Target, protein FAM136A from a dinoflagellate (class Dinophyceae; possibly one domain of the full protein): MEEEARKFTEKFEQLQSRITKCVLPVEKKMAQCTLDCYKDMSDDKVVHRCAESCQQGYQQISKKIQNELQSLQSSVQSCQQSVIQRLSPKMEEARGNTSAMNAVQTEFEEGARRCLKEAEPQLPQLEARIKKILSQA
Binder, the starting nanobody: QVKLQESGGGLVQPGGSLRLSCASSVPVSSFYITGWYRQAPGKQRELVAGINSDGSTYYADSVKGRFTISRDDAKNTVFLQMNSLTTEDTAVYYCNALFQTGWALAYYWGQGTQVTVSS

Computed backbone of the complex, before any changes:
Amino acid sequence: MEEEARKFTEKFEQLQSRITKCVLPVEKKMAQCTLDCYKDMSDDKVVHRCAESCQQGYQQISKKIQNELQSLQSSVQSCQQSVIQRLSPKMEEARGNTSAMNAVQTEFEEGARRCLKEAEPQLPQLEARIKKILSQA
Amino acid sequence: QVKLQESGGGLVQPGGSLRLSCASSVPVSSFYITGWYRQAPGKQRELVAGINSDGSTYYADSVKGRFTISRDDAKNTVFLQMNSLTTEDTAVYYCNALFQTGWALAYYWGQGTQVTVSS
Repeated sequence: MEEEARKFTEKFEQLQSRITKCVLPVEKKMAQCTLDCYKDMSDDKVVHRCAESCQQGYQQISKKIQNELQSLQSSVQSCQQSVIQRLSPKMEEARGNTSAMNAVQTEFEEGARRCLKEAEPQLPQLEARIKKILSQA
Repeated sequence: QVKLQESGGGLVQPGGSLRLSCASSVPVSSFYITGWYRQAPGKQRELVAGINSDGSTYYADSVKGRFTISRDDAKNTVFLQMNSLTTEDTAVYYCNALFQTGWALAYYWGQGTQVTVSS
């Protein structure tokens, strides 16, 4: 289980690294939007409201990306919780029997490993959805 | 990283008591299943006691009525109270927990603590 989780973590971190680089143009656009608010500094309330609007636009894009990343985490979590719910009664039934307890623990880890295997093909799809969000910003 | 560390072992006379502690680097309230195991010389590791996330407990028949597992979220520790000890309880005691860290749902093991019951 630890090896499969480490490999999945590496893939997810590599995806996050690629996305961070792709976010830079959107960050630049927000910085330019804010800078433009200071072209006329005659009214401080107007400048600050303008800058606030620039930040709100970026926050909406950032929230969409966070929701996409969260959806994968929620999917894996839900799958692994189903493994726990399915196998916990077996753990209680196996009490006092070392072989049965070991077998149930193996089933927990195998079920958890399968959850990661099912999540792997979702990684390129997630990346494509995030890149589309960023390209439309 | 998840780290579990047992303590409280030692030498005790038959009929005596010990309280083992399993300290955790992550909140014990987030463990799905926590257990104490023991391994005597020349024997396989066996379950002694377990506690689920809902607080329900289970015990090996050999320790039922003598041992009590508990979880203290404020101290971030799982305990094993061992009473009426006999020489048959001599073993290395391990705690483990079923926990999700990042993408891993797995059992994590402590290093173990020695309990020796002899006169």

Residues are numbered sequentially along each chain as shown, not by an antibody numbering scheme. The site on the target is mostly helical. One part is greasy, with Phe8, Phe12, Leu72, Val76, Ile84, Phe108 and Leu116 among its side chains, and glutamines such as Gln73, Gln80 and Gln105 are interspersed. Another part is more polar: Glu92 on a helix, then a loop with Arg95, Gly96 and Asn97. Met1 lies at the edge.

The starting nanobody reaches this surface with its three variable loops, CDR1 to CDR3, and a few framework residues. Trp103 in CDR3 has the most extensive contact, against the greasy part, while CDR2 faces Glu92 and Arg95. Each trial changes a few binder residues in the running best, and the changes are kept only if the new design is predicted to bind better. Everything here, structures and outcomes alike, is computed; nothing has been measured.

Trial 1 makes two mutations, Tyr58 to Phe and Asn96 to Tyr. Per the model, the pair probably impairs recognition of the target, so the starting design remains the running best. Tyr58, in CDR2, packs against the target's Arg95; Asn96, in CDR3, only grazes Gln105. The variant has no reliable modelled placement, so its new contacts cannot be read. Losing the tyrosine's polar hydroxyl near a charged arginine may matter, but the larger side chain at 96 is an equally open suspect.

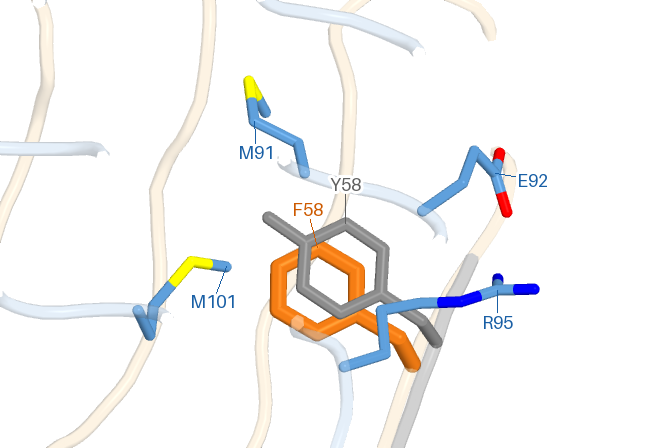
Tyr58 to Phe, with the old side chain in gray, the new one in orange and target residues Met91, Glu92, Arg95 and Met101 in blue. The close-ups each come from a single predicted structure, whose polar contacts are dashed; the description keeps to bonds found in a majority of the models.

Trial 2 turns to CDR3, with Trp103 to Tyr and Leu105 to Tyr. The interaction between the target and this variant is predicted to suffer badly, and the running best is unchanged. Trp103 lies against Phe8, Thr9, Phe12, Leu72, Gln73, Val76 and Leu116, and its backbone hydrogen-bonds to Gln80. Leu105 packs on Gln80, Ile84 and Ala112. No trustworthy pose emerges for the variant. A plausible inference is that two tyrosines, each with a polar hydroxyl, suit these largely greasy contacts less well.

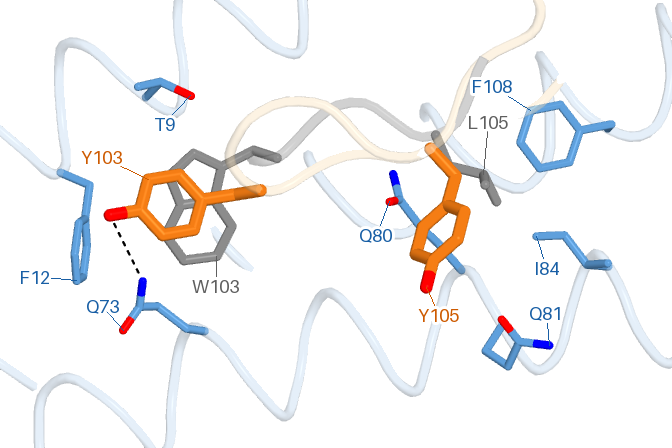
Trp103 to Tyr and Leu105 to Tyr, with target residues Thr9, Phe12, Gln73, Gln80, Gln81, Ile84 and Phe108.

Trial 3 combines Tyr32 to Thr and Ile33 to Leu in CDR1 with Tyr59 to Ser in CDR2. The predicted change in binding is a decrease, and the mutations are dropped. In the running best, Tyr32 packs on Ile84, Ile33 packs on Phe108, and Tyr59 makes only marginal contact with Arg95. The model cannot place the variant with confidence. Threonine and serine are much smaller than tyrosine, so lost contact area is a likely factor, though the three mutations cannot be separated.

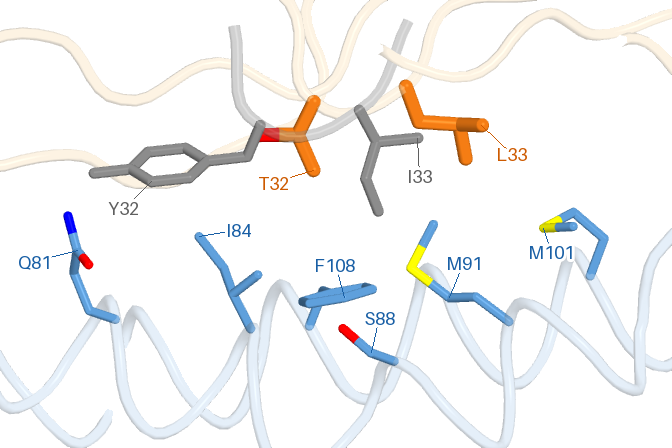
Tyr32 to Thr and Ile33 to Leu, with target residues Gln81, Ile84, Ser88, Met91, Met101 and Phe108.

Trial 4 makes Ile33 to Val in CDR1, Asp54 to Gly in CDR2 and Thr101 to Ser in CDR3. The predicted outcome for engagement of the target is an improvement, and this variant becomes the running best. Ile33 packs on Phe108, whereas Val33 packs on Met91: still a greasy side chain on a greasy partner. Residues 54 and 101 have no lasting contact with the target before or after. The visible change is therefore at 33, but the trial does not show which mutation earns the gain.

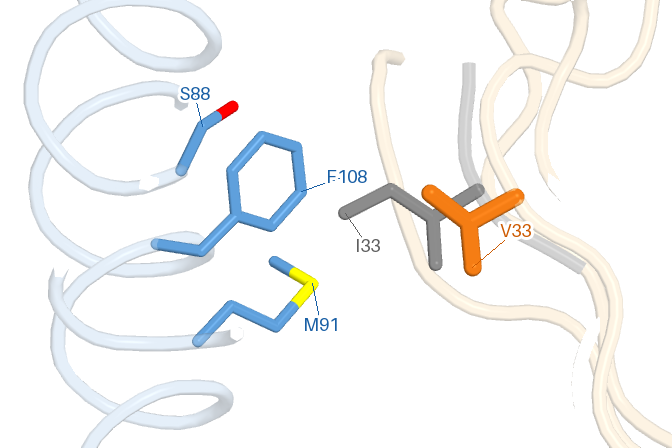
Ile33 to Val, with target residues Ser88, Met91 and Phe108.

Trial 5 makes Leu105 to Ile and Ala106 to Pro, neighbors in CDR3. Per the model, the pair probably impairs recognition of the target, and severely; the running best stands. Leu105 packs on Gln80, Ile84 and Ala112, and Ala106 on Met1. The variant's pose is too uncertain to interpret. Isoleucine is as greasy as leucine, so polarity is not the problem; proline, which stiffens a backbone, may disturb the loop.

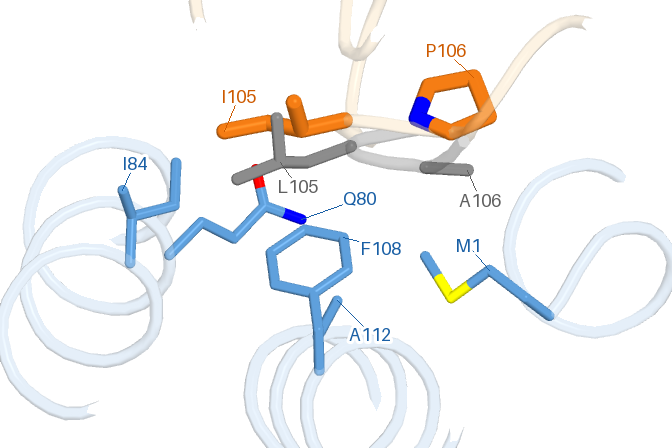
Leu105 to Ile and Ala106 to Pro, with target residues Met1, Gln80, Ile84, Phe108 and Ala112.

Trial 6 pairs Tyr58 to Gln with Trp103 to Leu. The interaction between the target and this variant is predicted to suffer heavily, so neither mutation is carried forward. In the running best, Tyr58 packs on Arg95 and its side chain hydrogen-bonds to the backbone of Gly96, while Trp103 spans the greasy patch from Phe8 to Leu116. No clear binding pose is found. Leucine is greasy but much smaller than tryptophan, so it probably covers less of that patch; the share due to Gln58 is unknown.

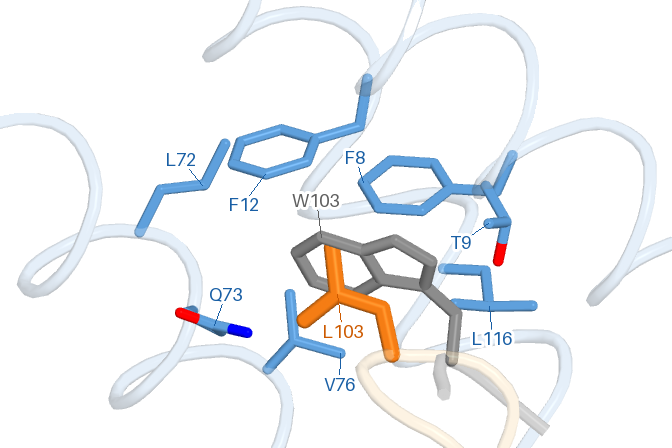
Trp103 to Leu, with target residues Phe8, Thr9, Phe12, Leu72, Gln73, Val76 and Leu116.

Trial 7 makes Tyr32 to His, Leu98 to Phe and Tyr108 to Phe. The predicted change in binding is a large decrease, and the running best stays. Tyr32 packs on Ile84, Leu98 on Phe108, and Tyr108 has only slight contact with Glu2. The variant's position on the target is left unresolved. Histidine is more polar than tyrosine and a weaker match for Ile84, which may contribute, but the bulkier side chain at 98 could do so too.

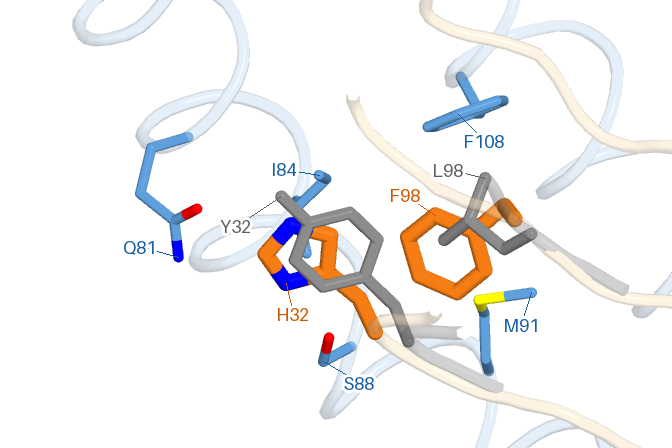
Leu98 to Phe and Tyr32 to His, with target residues Gln81, Ile84, Ser88, Met91 and Phe108.

Trial 8 makes Tyr32 to Ile and Asn96 to Trp. The predicted outcome for engagement of the target is a loss, and the running best is kept. This time the pose is readable. Ile32 still packs on Ile84, while Trp96 has no stable contact, where Asn96 at least brushed Gln105. Glu46 now packs on Thr98, Leu47 on Met101 and Gln100 on Gln80, but Arg45 loses a backbone hydrogen bond to Thr98 and Trp103 loses Leu116. With gains and losses so mixed, the contacts do not explain the result.

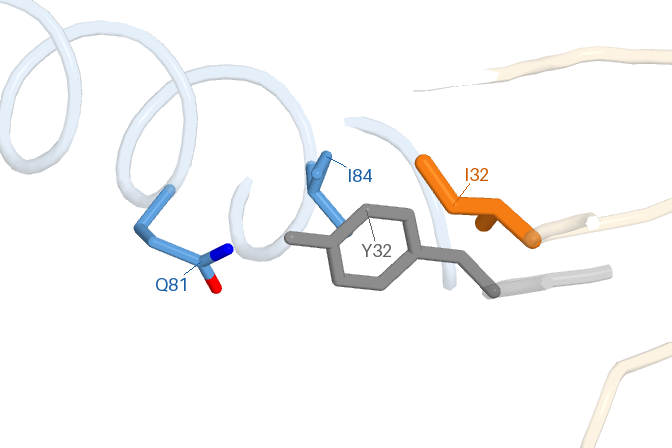
Tyr32 to Ile, with target residues Gln81 and Ile84.

Trial 9 makes Tyr32 to Arg and Tyr58 to Ala. Per the model, the pair probably impairs recognition of the target by a wide margin, so the running best stands. Tyr32 packs on Ile84; Tyr58 packs on Arg95 and hydrogen-bonds to the backbone of Gly96. The variant gets no dependable pose. Arginine brings a charge to a greasy neighbor, and alanine is too small and nonpolar to replace tyrosine's contacts, so either or both may be to blame.

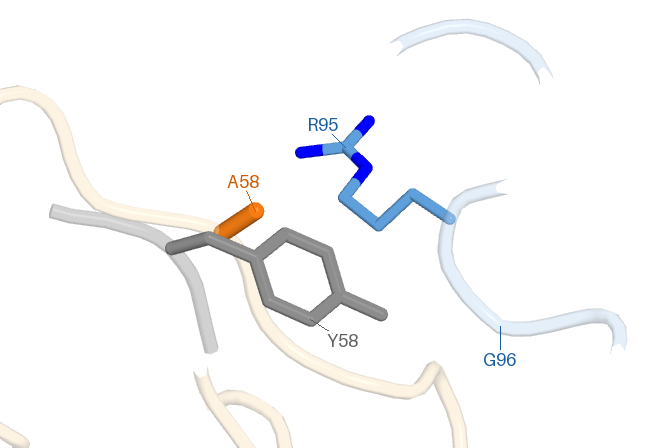
Tyr58 to Ala, with target residues Arg95 and Gly96.

Trial 10 makes Trp103 to Asn and Tyr108 to His. The interaction between the target and this variant is predicted to suffer strongly, and the running best is unchanged. Trp103 has its broad greasy contact, and Tyr108 little more than a touch on Glu2. The modelled complex is again too uncertain to read. Asparagine is small and polar, a poor match for Phe8, Phe12 and Val76, which makes position 103 the likelier cause, though not a proven one.

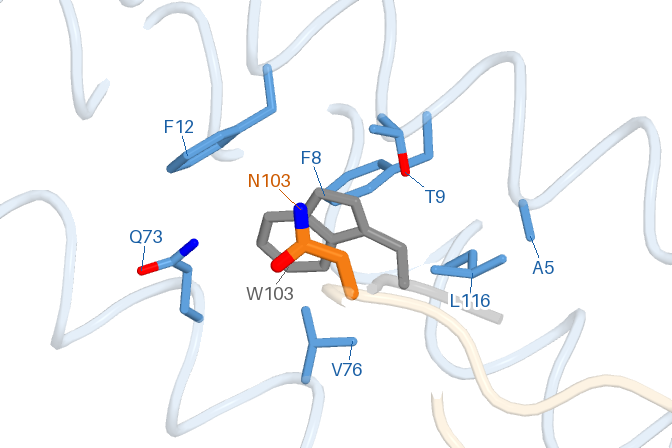
Trp103 to Asn, with target residues Ala5, Phe8, Thr9, Phe12, Gln73, Val76 and Leu116.

Trial 11 makes Trp103 to Met and Tyr107 to Gly. The predicted change in binding is a large decrease, and both mutations are dropped. Trp103 fills the same patch as before, and Tyr107 packs on Gln105 and Phe108. The model commits to no pose. Methionine is greasy but lacks tryptophan's broad aromatic ring, and glycine removes the side chain at 107 altogether, so contact is probably lost at both positions.

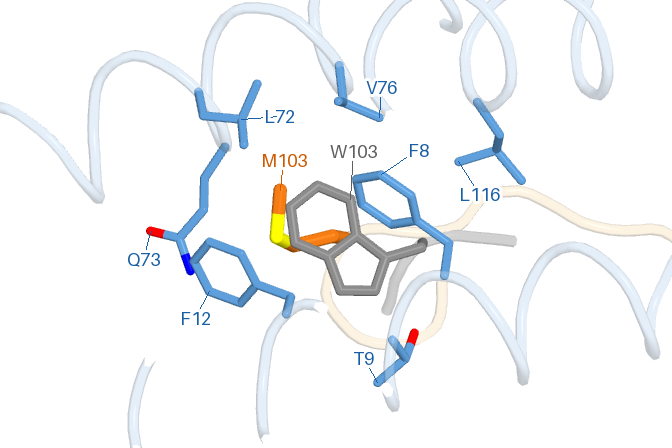
Trp103 to Met, with target residues Phe8, Thr9, Phe12, Leu72, Gln73, Val76 and Leu116.

Trial 12 makes Ala104 to Glu, Leu105 to Tyr and Tyr108 to Phe. The predicted outcome for engagement of the target is a heavy loss, and the running best remains. Ala104 lightly touches Met1 and Ala5, Leu105 packs on Gln80, Ile84 and Ala112, and Tyr108 skims Glu2. No firm placement is available afterward. A charged glutamate near Met1 and Ala5, and a polar hydroxyl where leucine was, both look unfavorable, but the trial cannot divide the blame.

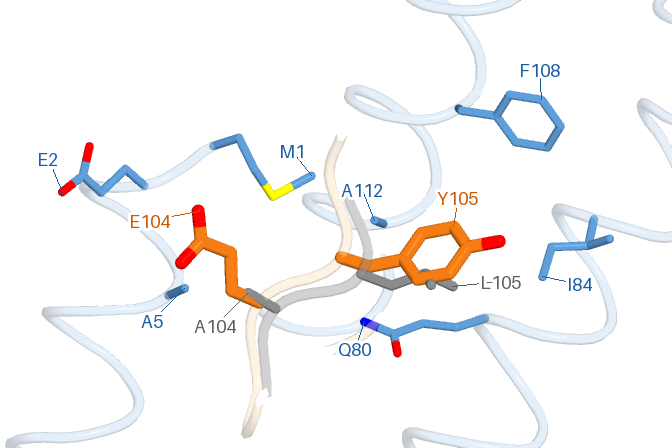
Leu105 to Tyr and Ala104 to Glu, with target residues Met1, Glu2, Ala5, Gln80, Ile84, Phe108 and Ala112.

Trial 13 makes Thr34 to Ala in CDR1 and Tyr107 to Phe in CDR3. Per the model, the pair probably enhances recognition of the target, and it joins the running best. Residue 34 has no lasting target contact in either form. Phe107 keeps the packing of Tyr107 on Gln105 and Phe108, which suggests that the ring matters more here than the hydroxyl. Nearby, Leu47 newly packs on Gly96 and Thr98, and its backbone hydrogen-bonds to Thr98, replacing the bond from Arg45's backbone.

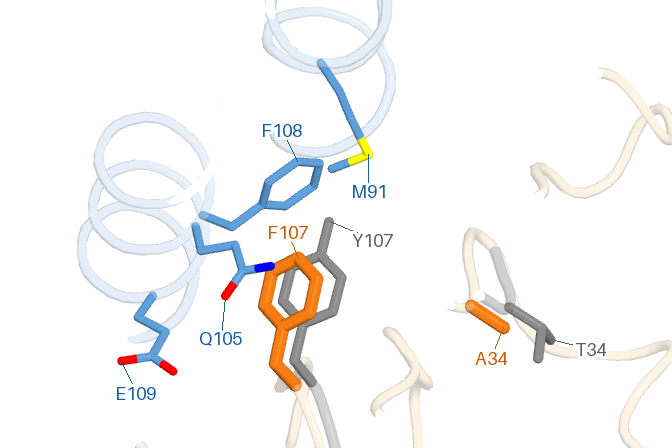
Tyr107 to Phe and Thr34 to Ala, with target residues Met91, Gln105, Phe108 and Glu109.

Trial 14 makes Tyr58 to Gln and Gly102 to Gln. The interaction between the target and this variant is predicted to benefit, and it becomes the running best. Tyr58 packs on Arg95 and Met101; Gln58 keeps Arg95, and its side chain hydrogen-bonds to the backbone of Met91, Arg95 and Gly96. Gly102 has no lasting contact, while Gln102 packs on and hydrogen-bonds to Gln73. Gln100 also gains packing on Gln80, and Leu105 on Val83. Polar side chains meeting polar partners probably help, though the two mutations are not separated.

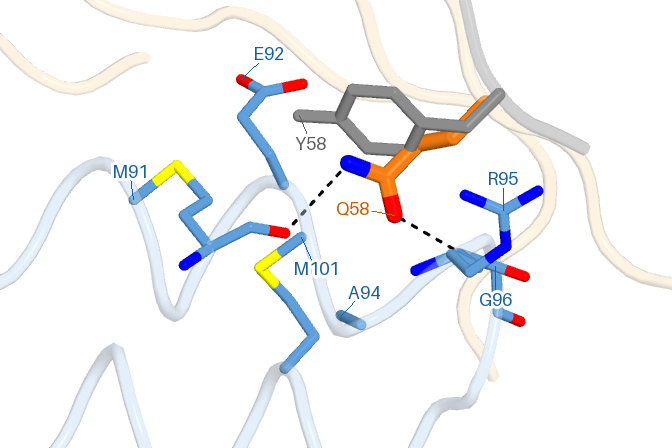
Tyr58 to Gln, with target residues Met91, Glu92, Ala94, Arg95, Gly96 and Met101.

Trial 15 makes Ser56 to Ala in CDR2 and Ala104 to Tyr in CDR3. The predicted change in binding is a large decrease, so the running best stands. Ser56 gives up a faint contact with Glu92. Tyr104 packs on Met1, Glu2 and Ala5, more than Ala104 does, and Lys3 gains a salt bridge with Glu2. Yet the whole pose shifts: Tyr32 loses its hydrogen bond to Gln81 and its packing on Ile84, and Val33 loses Met91. The bulk of Tyr104 may force that shift, at a cost to CDR1.

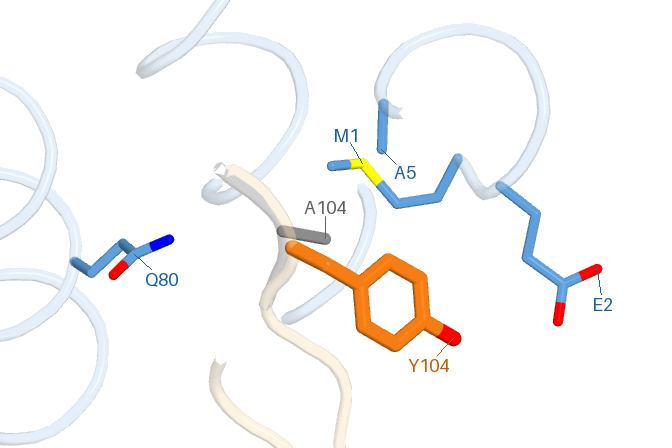
Ala104 to Tyr, with target residues Met1, Glu2, Ala5 and Gln80.

Trial 16 makes Gln58 to Ile and Ala104 to Gln. The predicted outcome for engagement of the target is a loss, and the running best is kept. Ile58 still packs on Arg95 but cannot form the side-chain hydrogen bonds that Gln58 makes to the target's backbone. Gln104 does gain packing on Met1 and Ala5. Elsewhere, Tyr37 loses its hydrogen bond to Gln105, and Leu47 its packing on Gly96 and Met101. The lost polar contacts are a reasonable explanation.

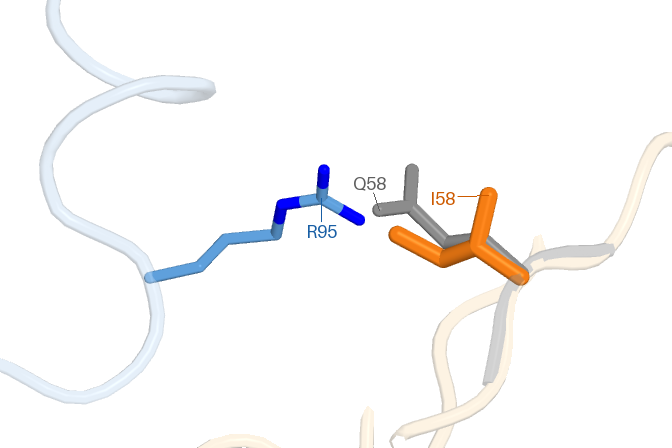
Gln58 to Ile, with the old binder laid onto the new pose and target residue Arg95.

Trial 17 makes two CDR2 mutations, Asn52 to Arg and Gln58 to Glu. Per the model, the pair probably impairs recognition of the target, and the running best is unchanged. Asn52 hydrogen-bonds to Glu92; Arg52 forms a salt bridge with it but sits close to the like-charged Arg95. Glu58 mirrors this, pairing with Arg95 but lying near Glu92, and the hydrogen bonds of Gln58 are gone. Leu47 also loses its contacts with Gly96 and Thr98. Each new charge probably pays for its attraction with a repulsion.

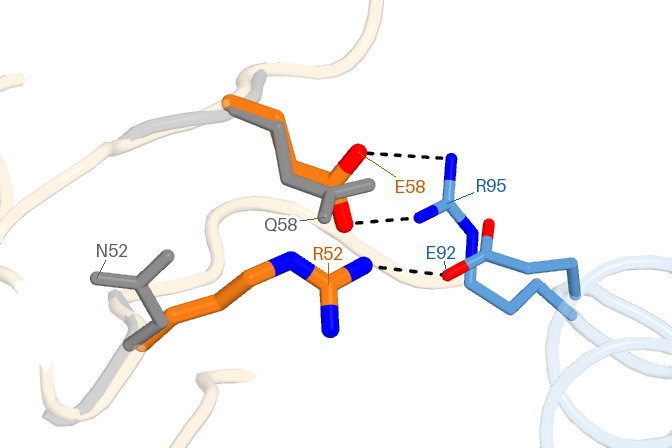
Gln58 to Glu and Asn52 to Arg, with the old binder laid onto the new pose and target residues Glu92 and Arg95.

Trial 18 makes Tyr59 to Thr and Phe107 to Val. The interaction between the target and this variant is predicted to suffer greatly, and neither mutation is kept. Thr59 loses the slight contact of Tyr59 with Arg95 and Gly96. Val107 still packs on Gln105 but no longer on Phe108, probably because it is smaller and has no aromatic ring. Leu47 and the backbone of Ser56 pick up contacts with Arg95, while Gln58 loses its hydrogen bonds to the backbone of Met91 and Arg95.

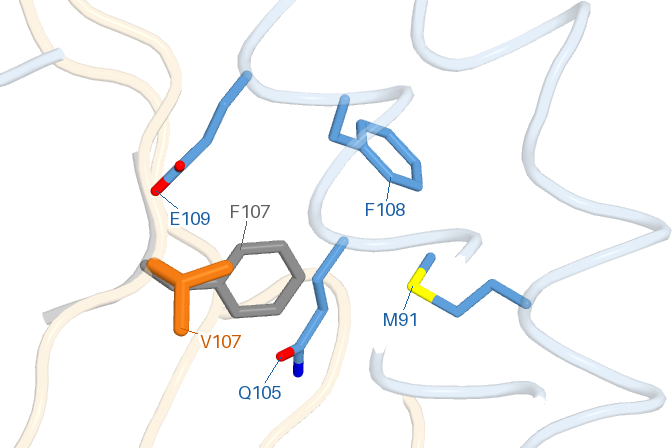
Phe107 to Val, with target residues Met91, Gln105, Phe108 and Glu109.

The running best from trial 14 is therefore the overall best, and it is predicted to bind far better than the starting design. It carries Ile33 to Val, Thr34 to Ala, Asp54 to Gly, Tyr58 to Gln, Thr101 to Ser, Gly102 to Gln and Tyr107 to Phe.

Final design: QVKLQESGGGLVQPGGSLRLSCASSVPVSSFYVAGWYRQAPGKQRELVAGINSGGSTQYADSVKGRFTISRDDAKNTVFLQMNSLTTEDTAVYYCNALFQSQWALAFYWGQGTQVTVSS

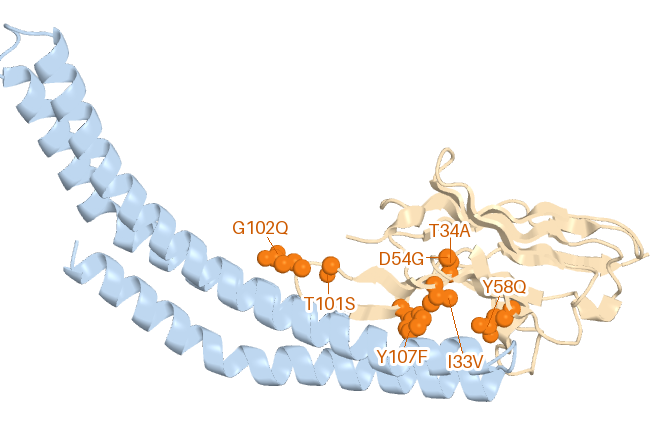
The whole final complex, with the target in pale blue, the binder in pale orange and the side chains that differ from the start as orange spheres.

What does this target want from a binder? The predictions favor a large aromatic anchor at 103, where tryptophan covers the greasy patch around Phe8, Phe12, Leu72 and Val76. Tyrosine, leucine, asparagine and methionine all accompany large predicted losses there, though always alongside another mutation. Leucine at 105 is likewise best kept: tyrosine and isoleucine both appear only in variants that do much worse. At 107 an aromatic ring facing Phe108 is favored; phenylalanine appears in a gain, glycine and valine in losses.

CDR1 should keep Tyr32, which packs on Ile84 and hydrogen-bonds to Gln81 in the final model, since no replacement tried there comes with a gain. Beside it, a small greasy valine at 33 suits Met91.

Around the loop from Arg95 to Gly96, the predictions favor an uncharged polar side chain. Gln58 reaches the target's backbone, and Asn52 hydrogen-bonds to Glu92. Gln58 also appears in a failed variant, but beside the loss of Trp103, so its value depends on an intact anchor. Gln102, facing Gln73, looks useful on the same polar logic, although it is tested only together with Gln58.

What to avoid follows from this: shrinking or replacing the anchor, placing charges between Glu92 and Arg95, and enlarging Ala104, since glutamate, tyrosine and glutamine there all come with losses. Because mutations are always made in groups, these remain preferences of the model, and testing them one at a time would be the natural next step.